# Designing a minibinder against a DUF2948 family protein

The chemical problem at this site was to cover a greasy, exposed sheet while accommodating the acidic and basic side chains around it. The target was a DUF2948 family protein from Alphaproteobacteria, possibly one domain of it, and the binder was a 91-residue, mostly helical miniprotein.

Target sequence: MNDRQKLAALDLADLTVLSSLLQDATVLVGDMGYDAEAEQFMLVAARFITEDDHNRRRLMGVNIDGVKRARRYGIDLNRKEDVLSLLSVTFSGMSVDLTFSGDAMLTLETDQIRVFAADLDEGWVTGFQPSHNSD

Starting binder: EEEKGFKSFDDEDDYMLFVLAFVMRRLRRRFDDDDEDIDVGELLDALTEEDVREVVDKYVAYLKARRRGDDDAEDYFRRLRALIRSILRRR

Nothing was measured in a laboratory: every structure was modelled, and every outcome was called from a computed assessment of the interface.

Initially, the binder's first helix laid Phe18, Val19 and Phe22 against the target's sheet and an adjoining loop. Its third helix supplied Leu63, Lys64, Arg66 and Arg67. A script chose the swaps, and each mutant was compared with the parent, the best design up to that point. Residues below belong to the binder unless assigned to the target.

## Glycine 5 to arginine, phenylalanine 6 to lysine, aspartate 10 to glycine, arginine 26 to leucine

This mutant probably bound more strongly, according to the model, and became the parent. In the first helix, Arg26 had only grazed the target's Gly30 to Gly33 stretch, whereas Leu26 packed against target Met42, a natural hydrophobic partner. Phe22 also gained target Val62. Near the N-terminus, position 6 gave up target Leu7, and positions 5 and 10 remained without steady contacts. Better nonpolar packing was a plausible cause, though no swap was tested alone.

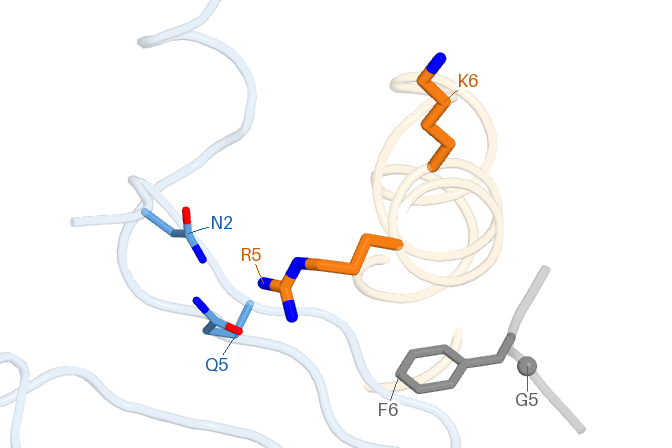
Phenylalanine 6 to lysine and glycine 5 to arginine near target Asn2 and Gln5, with the old binder overlaid on the new pose (old side chains gray, new orange, target residues blue). The close-ups each come from a single predicted structure, whose polar contacts are dashed; some don't hold up in repeat predictions, and the text doesn't count them.

## Glutamate 12 to glutamine, phenylalanine 22 to tyrosine, arginine 67 to tyrosine

Predicted binding after these swaps was tentatively reduced, and the parent stayed. Neutral Gln12 lost the salt bridge to target Arg4. In a shifted pose, Tyr22 hydrogen-bonded to the backbone of target Leu43 and Val62 but lost packing, including on target Leu120. Tyr67 touched more residues than arginine had, yet offered target Asp31 only a hydrogen bond in place of a salt bridge. The new contacts apparently did not repay the losses.

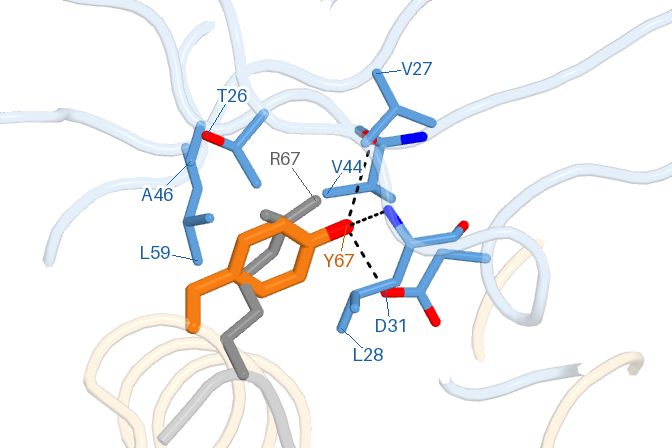
Arginine 67 to tyrosine among target Thr26, Leu28, Asp31, Val44 and Leu59.

## Arginine 25 to alanine, lysine 64 to glutamate, arginine 67 to alanine, leucine 88 to alanine

The model marked this mutant as a far worse binder and could not place it reliably. In the parent, Arg67 had hydrogen-bonded to target Thr26 and the backbone of target Val44, and paired with target Asp31. Alanine could do none of this. Glu64 put an acid where lysine had paired with target Asp121, and Ala25 shortened a side chain resting on target Met42. Leu88 had made no steady target contact.

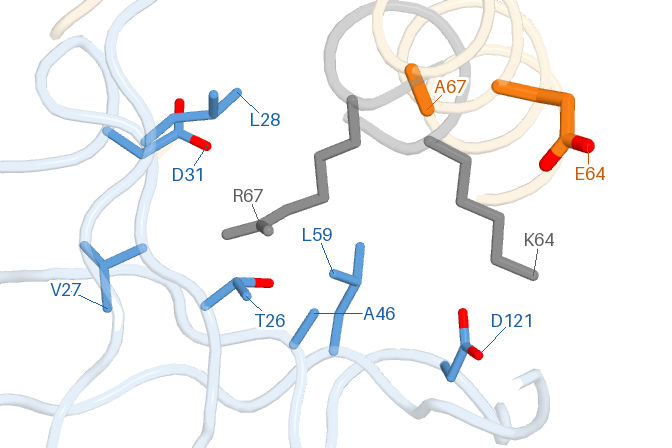
Arginine 67 to alanine and lysine 64 to glutamate, overlaid on the parent's pose near target Thr26, Asp31 and Asp121.

## Methionine 16 to leucine, phenylalanine 18 to tyrosine, arginine 67 to alanine

According to the prediction, this mutant bound far worse than the parent, again without a dependable pose. Met16 had touched target Trp124, and Phe18 had lain against target Lys6 and Phe116 through Ala118. Both replacements were fairly conservative, so suspicion fell on the repeated loss of Arg67, although a hydroxyl at position 18 might also have fitted poorly.

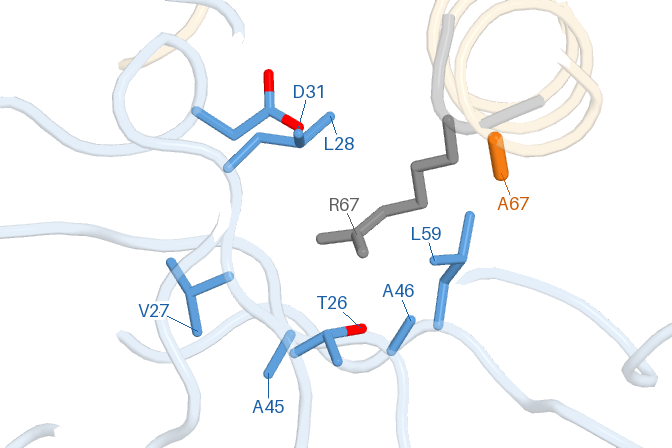
Arginine 67 to alanine near target Thr26, Asp31, Ala46 and Leu59.

## Tyrosine 15 to leucine, phenylalanine 18 to isoleucine, valine 52 to arginine, leucine 63 to tyrosine

This mutant probably bound less strongly, as modelled, and was set aside. The pose moved, and Leu15 touched target Phe116 instead of tyrosine's partners, target Arg4, Lys6, Asp119 and Trp124. Ile18 left the patch around target Ala118 for target Asn63. In the third helix, Arg52 lost target Trp124, while bulkier Tyr63 kept target Leu59 but lost target Val44. Reshaping so many packing residues may have unseated both helices.

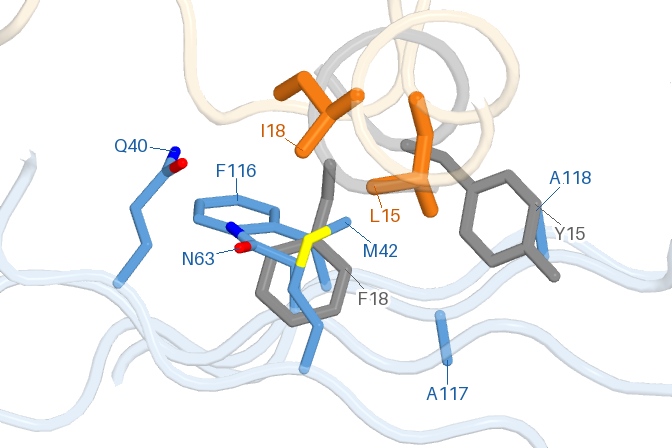
Tyrosine 15 to leucine and phenylalanine 18 to isoleucine near target Asn63, Phe116 and Ala118, with the old binder overlaid on the new pose.

## Arginine 25 to proline, valine 60 to glycine

Computed binding after this pair was tentatively reduced, so the parent remained. Pro25 lost target Met42, and Gly60 lost valine's packing on target Leu120. The binder shifted, pulling Phe22 off that leucine too. Proline and glycine both tend to destabilize helices, which may have compounded the lost packing.

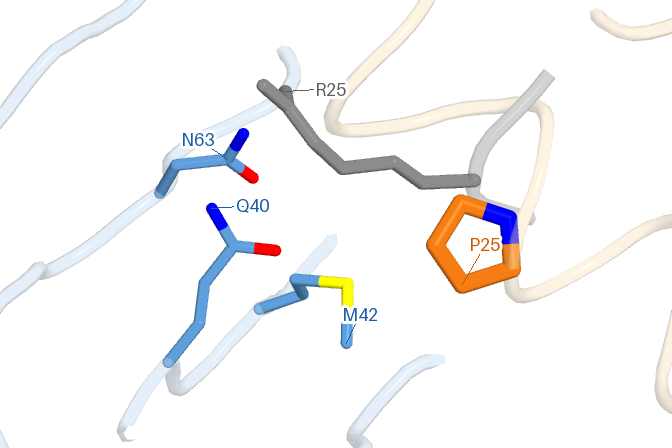
Arginine 25 to proline beside target Gln40, Met42 and Asn63.

## Glutamate 12 to asparagine, tyrosine 15 to aspartate

The model rated this mutant as binding about the same, and the parent was kept. Asn12 dropped the salt bridge to target Arg4. Asp15 surrendered most of tyrosine's contacts but formed a salt bridge with target Lys6. One charge pair may have compensated for the other, and neither original side chain appeared indispensable at this basic edge of the site.

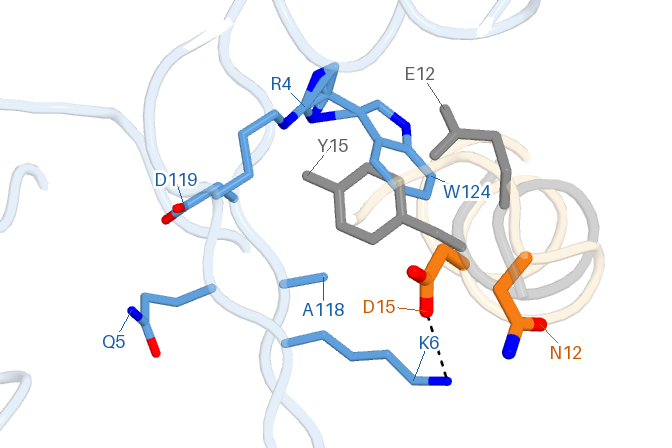
Tyrosine 15 to aspartate and glutamate 12 to asparagine near target Arg4, Lys6 and Asp119.

## Lysine 6 to arginine, arginine 29 to valine

According to the prediction, this mutant bound better than the parent, which it replaced. Position 6 had no steady contact before or after. Arg29 had touched target Gly33 and hydrogen-bonded to the backbone of target Tyr34, whereas compact Val29 rested on target Asp35. As the pose shifted, Arg28 gained a salt bridge with target Glu37, and Lys64 and Arg66 gained packing. The benefit may therefore have come indirectly, through a better seating of the helices.

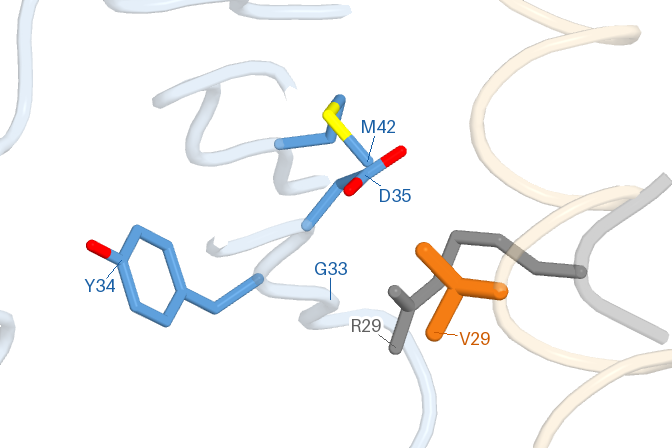
Arginine 29 to valine beside target Gly33, Tyr34, Asp35 and Met42.

## Phenylalanine 18 to arginine, phenylalanine 22 to leucine, leucine 63 to methionine

This mutant probably bound far less strongly in the prediction, which settled on no trustworthy pose. Arg18 brought charge to a nonpolar patch. Leu22 removed the ring that had spanned target Met42, Val44, Gly61, Val62 and Leu120, and Met63 altered the side chain resting on target Val44 and Leu59. Any of these could have spoiled the hydrophobic center.

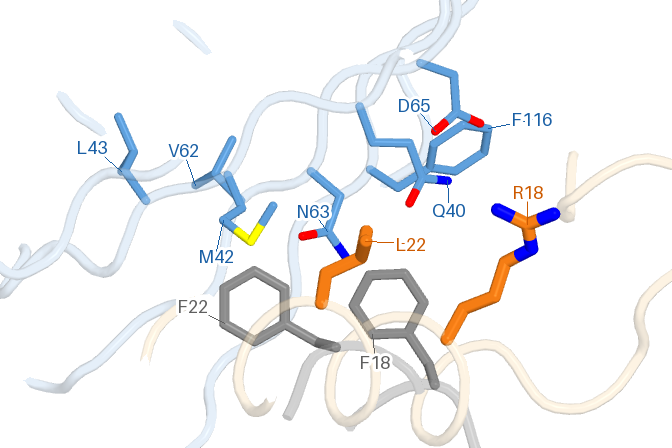
Phenylalanine 22 to leucine and phenylalanine 18 to arginine near target Met42, Val62, Asn63 and Phe116.

## Phenylalanine 18 to glutamate, arginine 25 to glutamate, valine 29 to aspartate

Predicted binding after these swaps was sharply reduced, a tentative call that left the parent in place. Glu18 barely reached target Asn63 and Phe116. In this parent, Arg25 had hydrogen-bonded to target Gln40; Glu25 lost that bond and sat near target Asp35, from which Asp29 lost contact. Charge repulsion and weaker packing plausibly drove the shift that took Phe22 off target Gly61 and Val62.

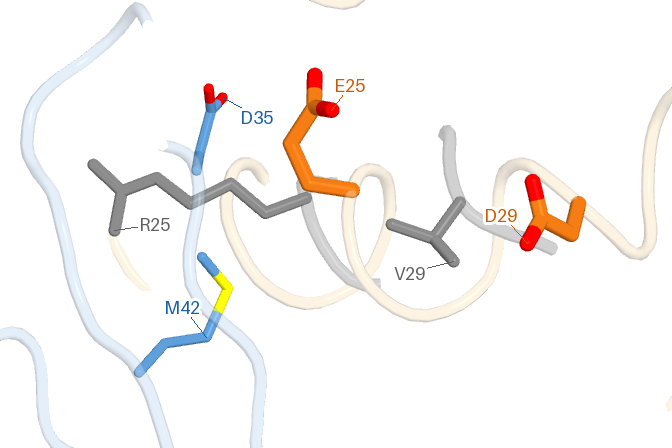
Arginine 25 to glutamate and valine 29 to aspartate near target Asp35 and Met42, with the old binder overlaid on the new pose.

## Arginine 25 to leucine, lysine 64 to arginine

The model marked this pair as making a far worse binder, and it was dropped. Leu25 kept target Met42 but lost target Gln40 and Asn63. Arg64 preserved the salt bridge to target Asp121 and added a hydrogen bond to the backbone of target Gly123. The pose shifted, separating Phe22 from target Leu120 and Arg28 from target Glu37. Losing the long, polar Arg25 seemed the likelier cause, though Arg64 was not cleared.

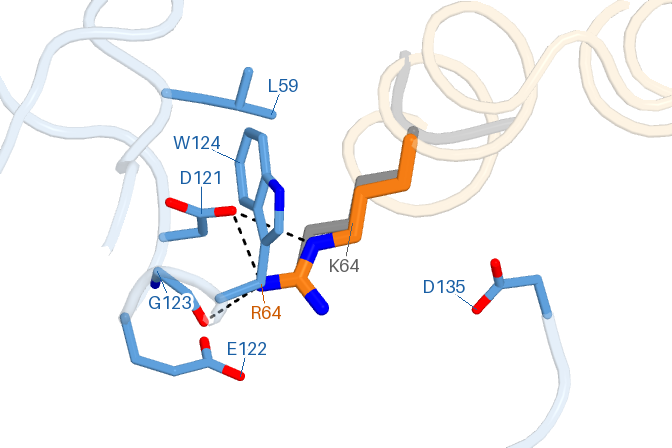
Lysine 64 to arginine near target Asp121, Gly123 and Trp124.

## Phenylalanine 18 to lysine, arginine 25 to histidine, arginine 66 to glycine

According to the prediction, this mutant bound far worse than the parent and had no reliable placement. Lys18 again put charge where a ring had packed, and His25 lacked arginine's reach. Gly66 removed a side chain that had paired with target Asp31, packed on target Leu28 and Gly30, and hydrogen-bonded to the backbone of target Lys80.

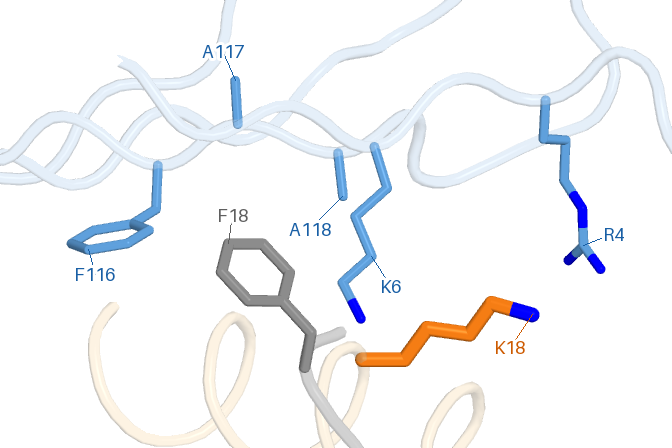
Phenylalanine 18 to lysine, overlaid on the parent's pose near target Lys6, Phe116 and Ala118.

## Tyrosine 15 to arginine, leucine 63 to alanine, arginine 66 to lysine

This mutant probably bound far less strongly, by the model's estimate, and was discarded. Arg15 made no steady contact as the pose shifted, perhaps repelled by target Arg4 and Lys6, where aspartate had been tolerated. Ala63 lost target Val44 and only brushed target Leu59. Lys66 retained the salt bridge to target Asp31 but none of arginine's other contacts.

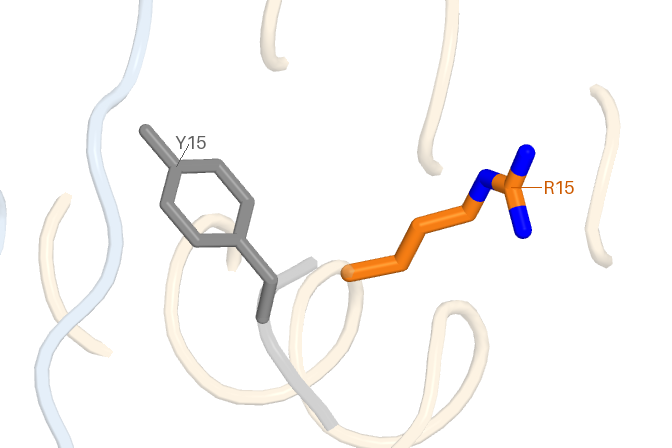
Tyrosine 15 to arginine, with the old binder overlaid on the new pose and no target residue close enough to draw.

## Tyrosine 15 to phenylalanine, leucine 63 to valine, arginine 67 to alanine

Computed binding after these swaps was greatly, if tentatively, reduced, and no credible pose emerged. Phe15 lacked the hydroxyl of a tyrosine that had hydrogen-bonded to the backbone of target Asp119. Since position 15 had tolerated a larger change, shortening Leu63 and Arg67, both of which had packed on target Leu59, was the more plausible explanation.

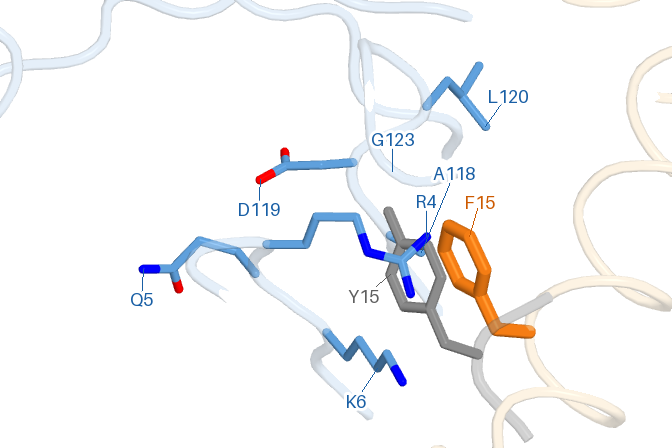
Tyrosine 15 to phenylalanine near target Arg4, Lys6, Ala118 and Asp119.

## Lysine 7 to glycine, serine 8 to threonine, aspartate 71 to proline

The model rated this mutant a better binder, and it became the parent. None of the old residues had made steady target contacts. In the binder's short strand, Gly7 now formed a backbone-to-backbone hydrogen bond with target Lys6, and Thr8 packed on target Asp3 and Arg4. Arg5 gained a backbone bond with target Ala8, packing on target Leu10 and a salt bridge with target Asp11. This strand pairing apparently outweighed Tyr15's lost contacts with target Lys6 and Asp119. Pro71, in a loop, stayed off the target.

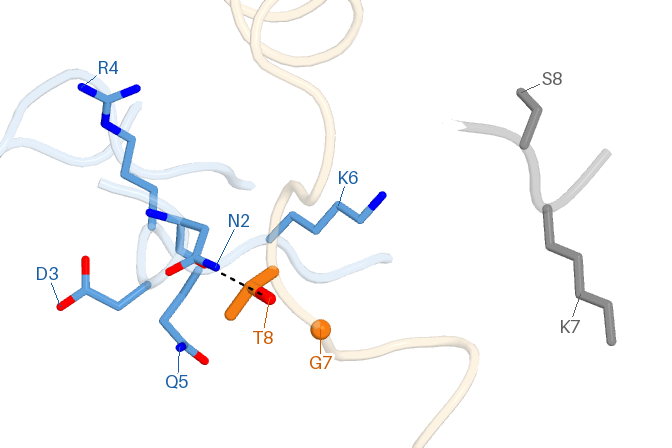
Serine 8 to threonine and lysine 7 to glycine along target Asn2 to Lys6, with the old binder overlaid on the new pose.

## Leucine 63 to alanine, arginine 67 to alanine

According to the prediction, this mutant bound far worse than the parent, which was retained. Ala63 kept target Leu59 but lost target Val44. Ala67 lost arginine's hydrogen bonds, salt bridge and packing, touching only target Trp124 in a displaced pose. With both swaps in the third helix, the result suggested that this helix was a main anchor.

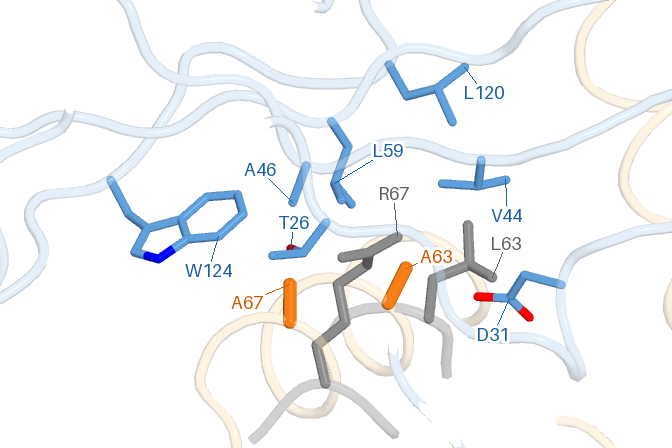
Arginine 67 to alanine and leucine 63 to alanine near target Thr26, Asp31, Val44, Leu59 and Trp124.

## Arginine 25 to serine, leucine 26 to tyrosine, lysine 64 to arginine

This mutant probably bound far less strongly, as computed, and was not kept. Ser25 still hydrogen-bonded to target Gln40 but no longer packed on it or on target Asn63. Tyr26 kept target Met42, and Arg64 kept its salt bridge with target Asp121 while reaching target Leu59 and Trp124. Phe22 lost target Leu120. These modest changes did not fully explain so large a drop.

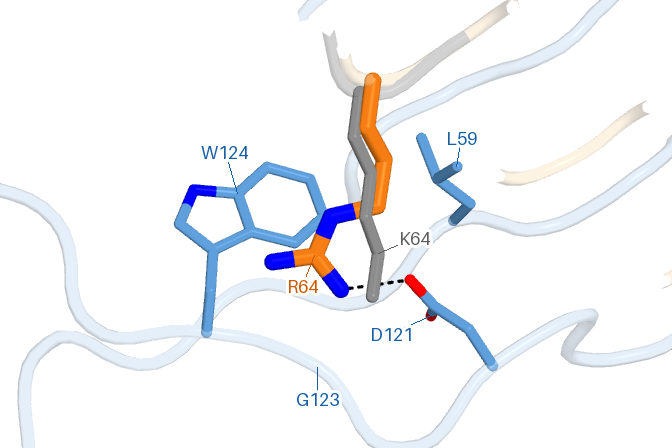
Lysine 64 to arginine near target Leu59, Asp121, Gly123 and Trp124.

## The resulting design

The best design was the mutant that introduced Gly7, Thr8 and Pro71, having inherited Arg5, Arg6, Gly10, Leu26 and Val29. It was predicted to bind far better than the start, with a confidently modelled interface.

Final binder: EEEKRRGTFGDEDDYMLFVLAFVMRLLRVRFDDDDEDIDVGELLDALTEEDVREVVDKYVAYLKARRRGDPDAEDYFRRLRALIRSILRRR

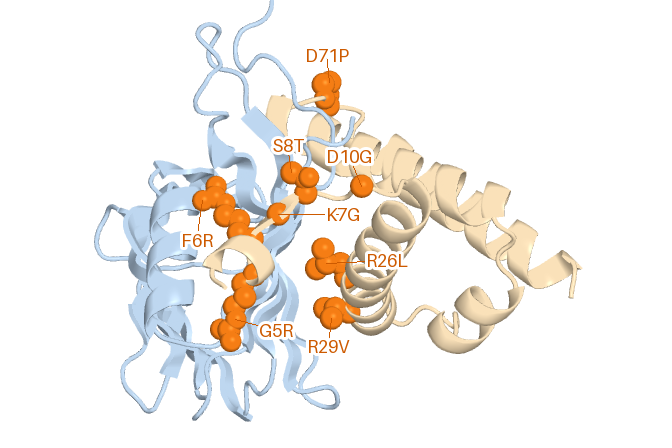
The final complex, with the target pale blue, the binder pale orange and side chains that differ from the start as orange spheres.

## What this target wanted from a binder

Because swaps always came in groups, preferences at single positions remained inferences. The predictions favored a hydrophobic center: Phe18 against target Ala118, Phe22 across target Met42, Val44 and Leu120, Leu26 on target Met42, and Leu63 on target Val44 and Leu59.

Around it they favored long, basic side chains. Arg67 combined packing with bonds to target Thr26, Val44 and Asp31, while Arg25 reached target Gln40, Met42 and Asn63. Every mutant replacing either arginine scored lower. Arg66 and Lys64 met target Asp31 and Asp121, and Arg28, beside compact Val29, met target Asp35 and Glu37. The predictions also favored a short strand paired with the target's N-terminal segment, with Arg5 reaching target Asp11 and Asp14.

Positions 12 and 15 looked more adaptable. The predictions disfavored mutants with charge at position 18, a base at 15, acids facing target Asp35 or Asp121, proline or glycine in the contacting helices, or shortened side chains at 25, 63 and 67.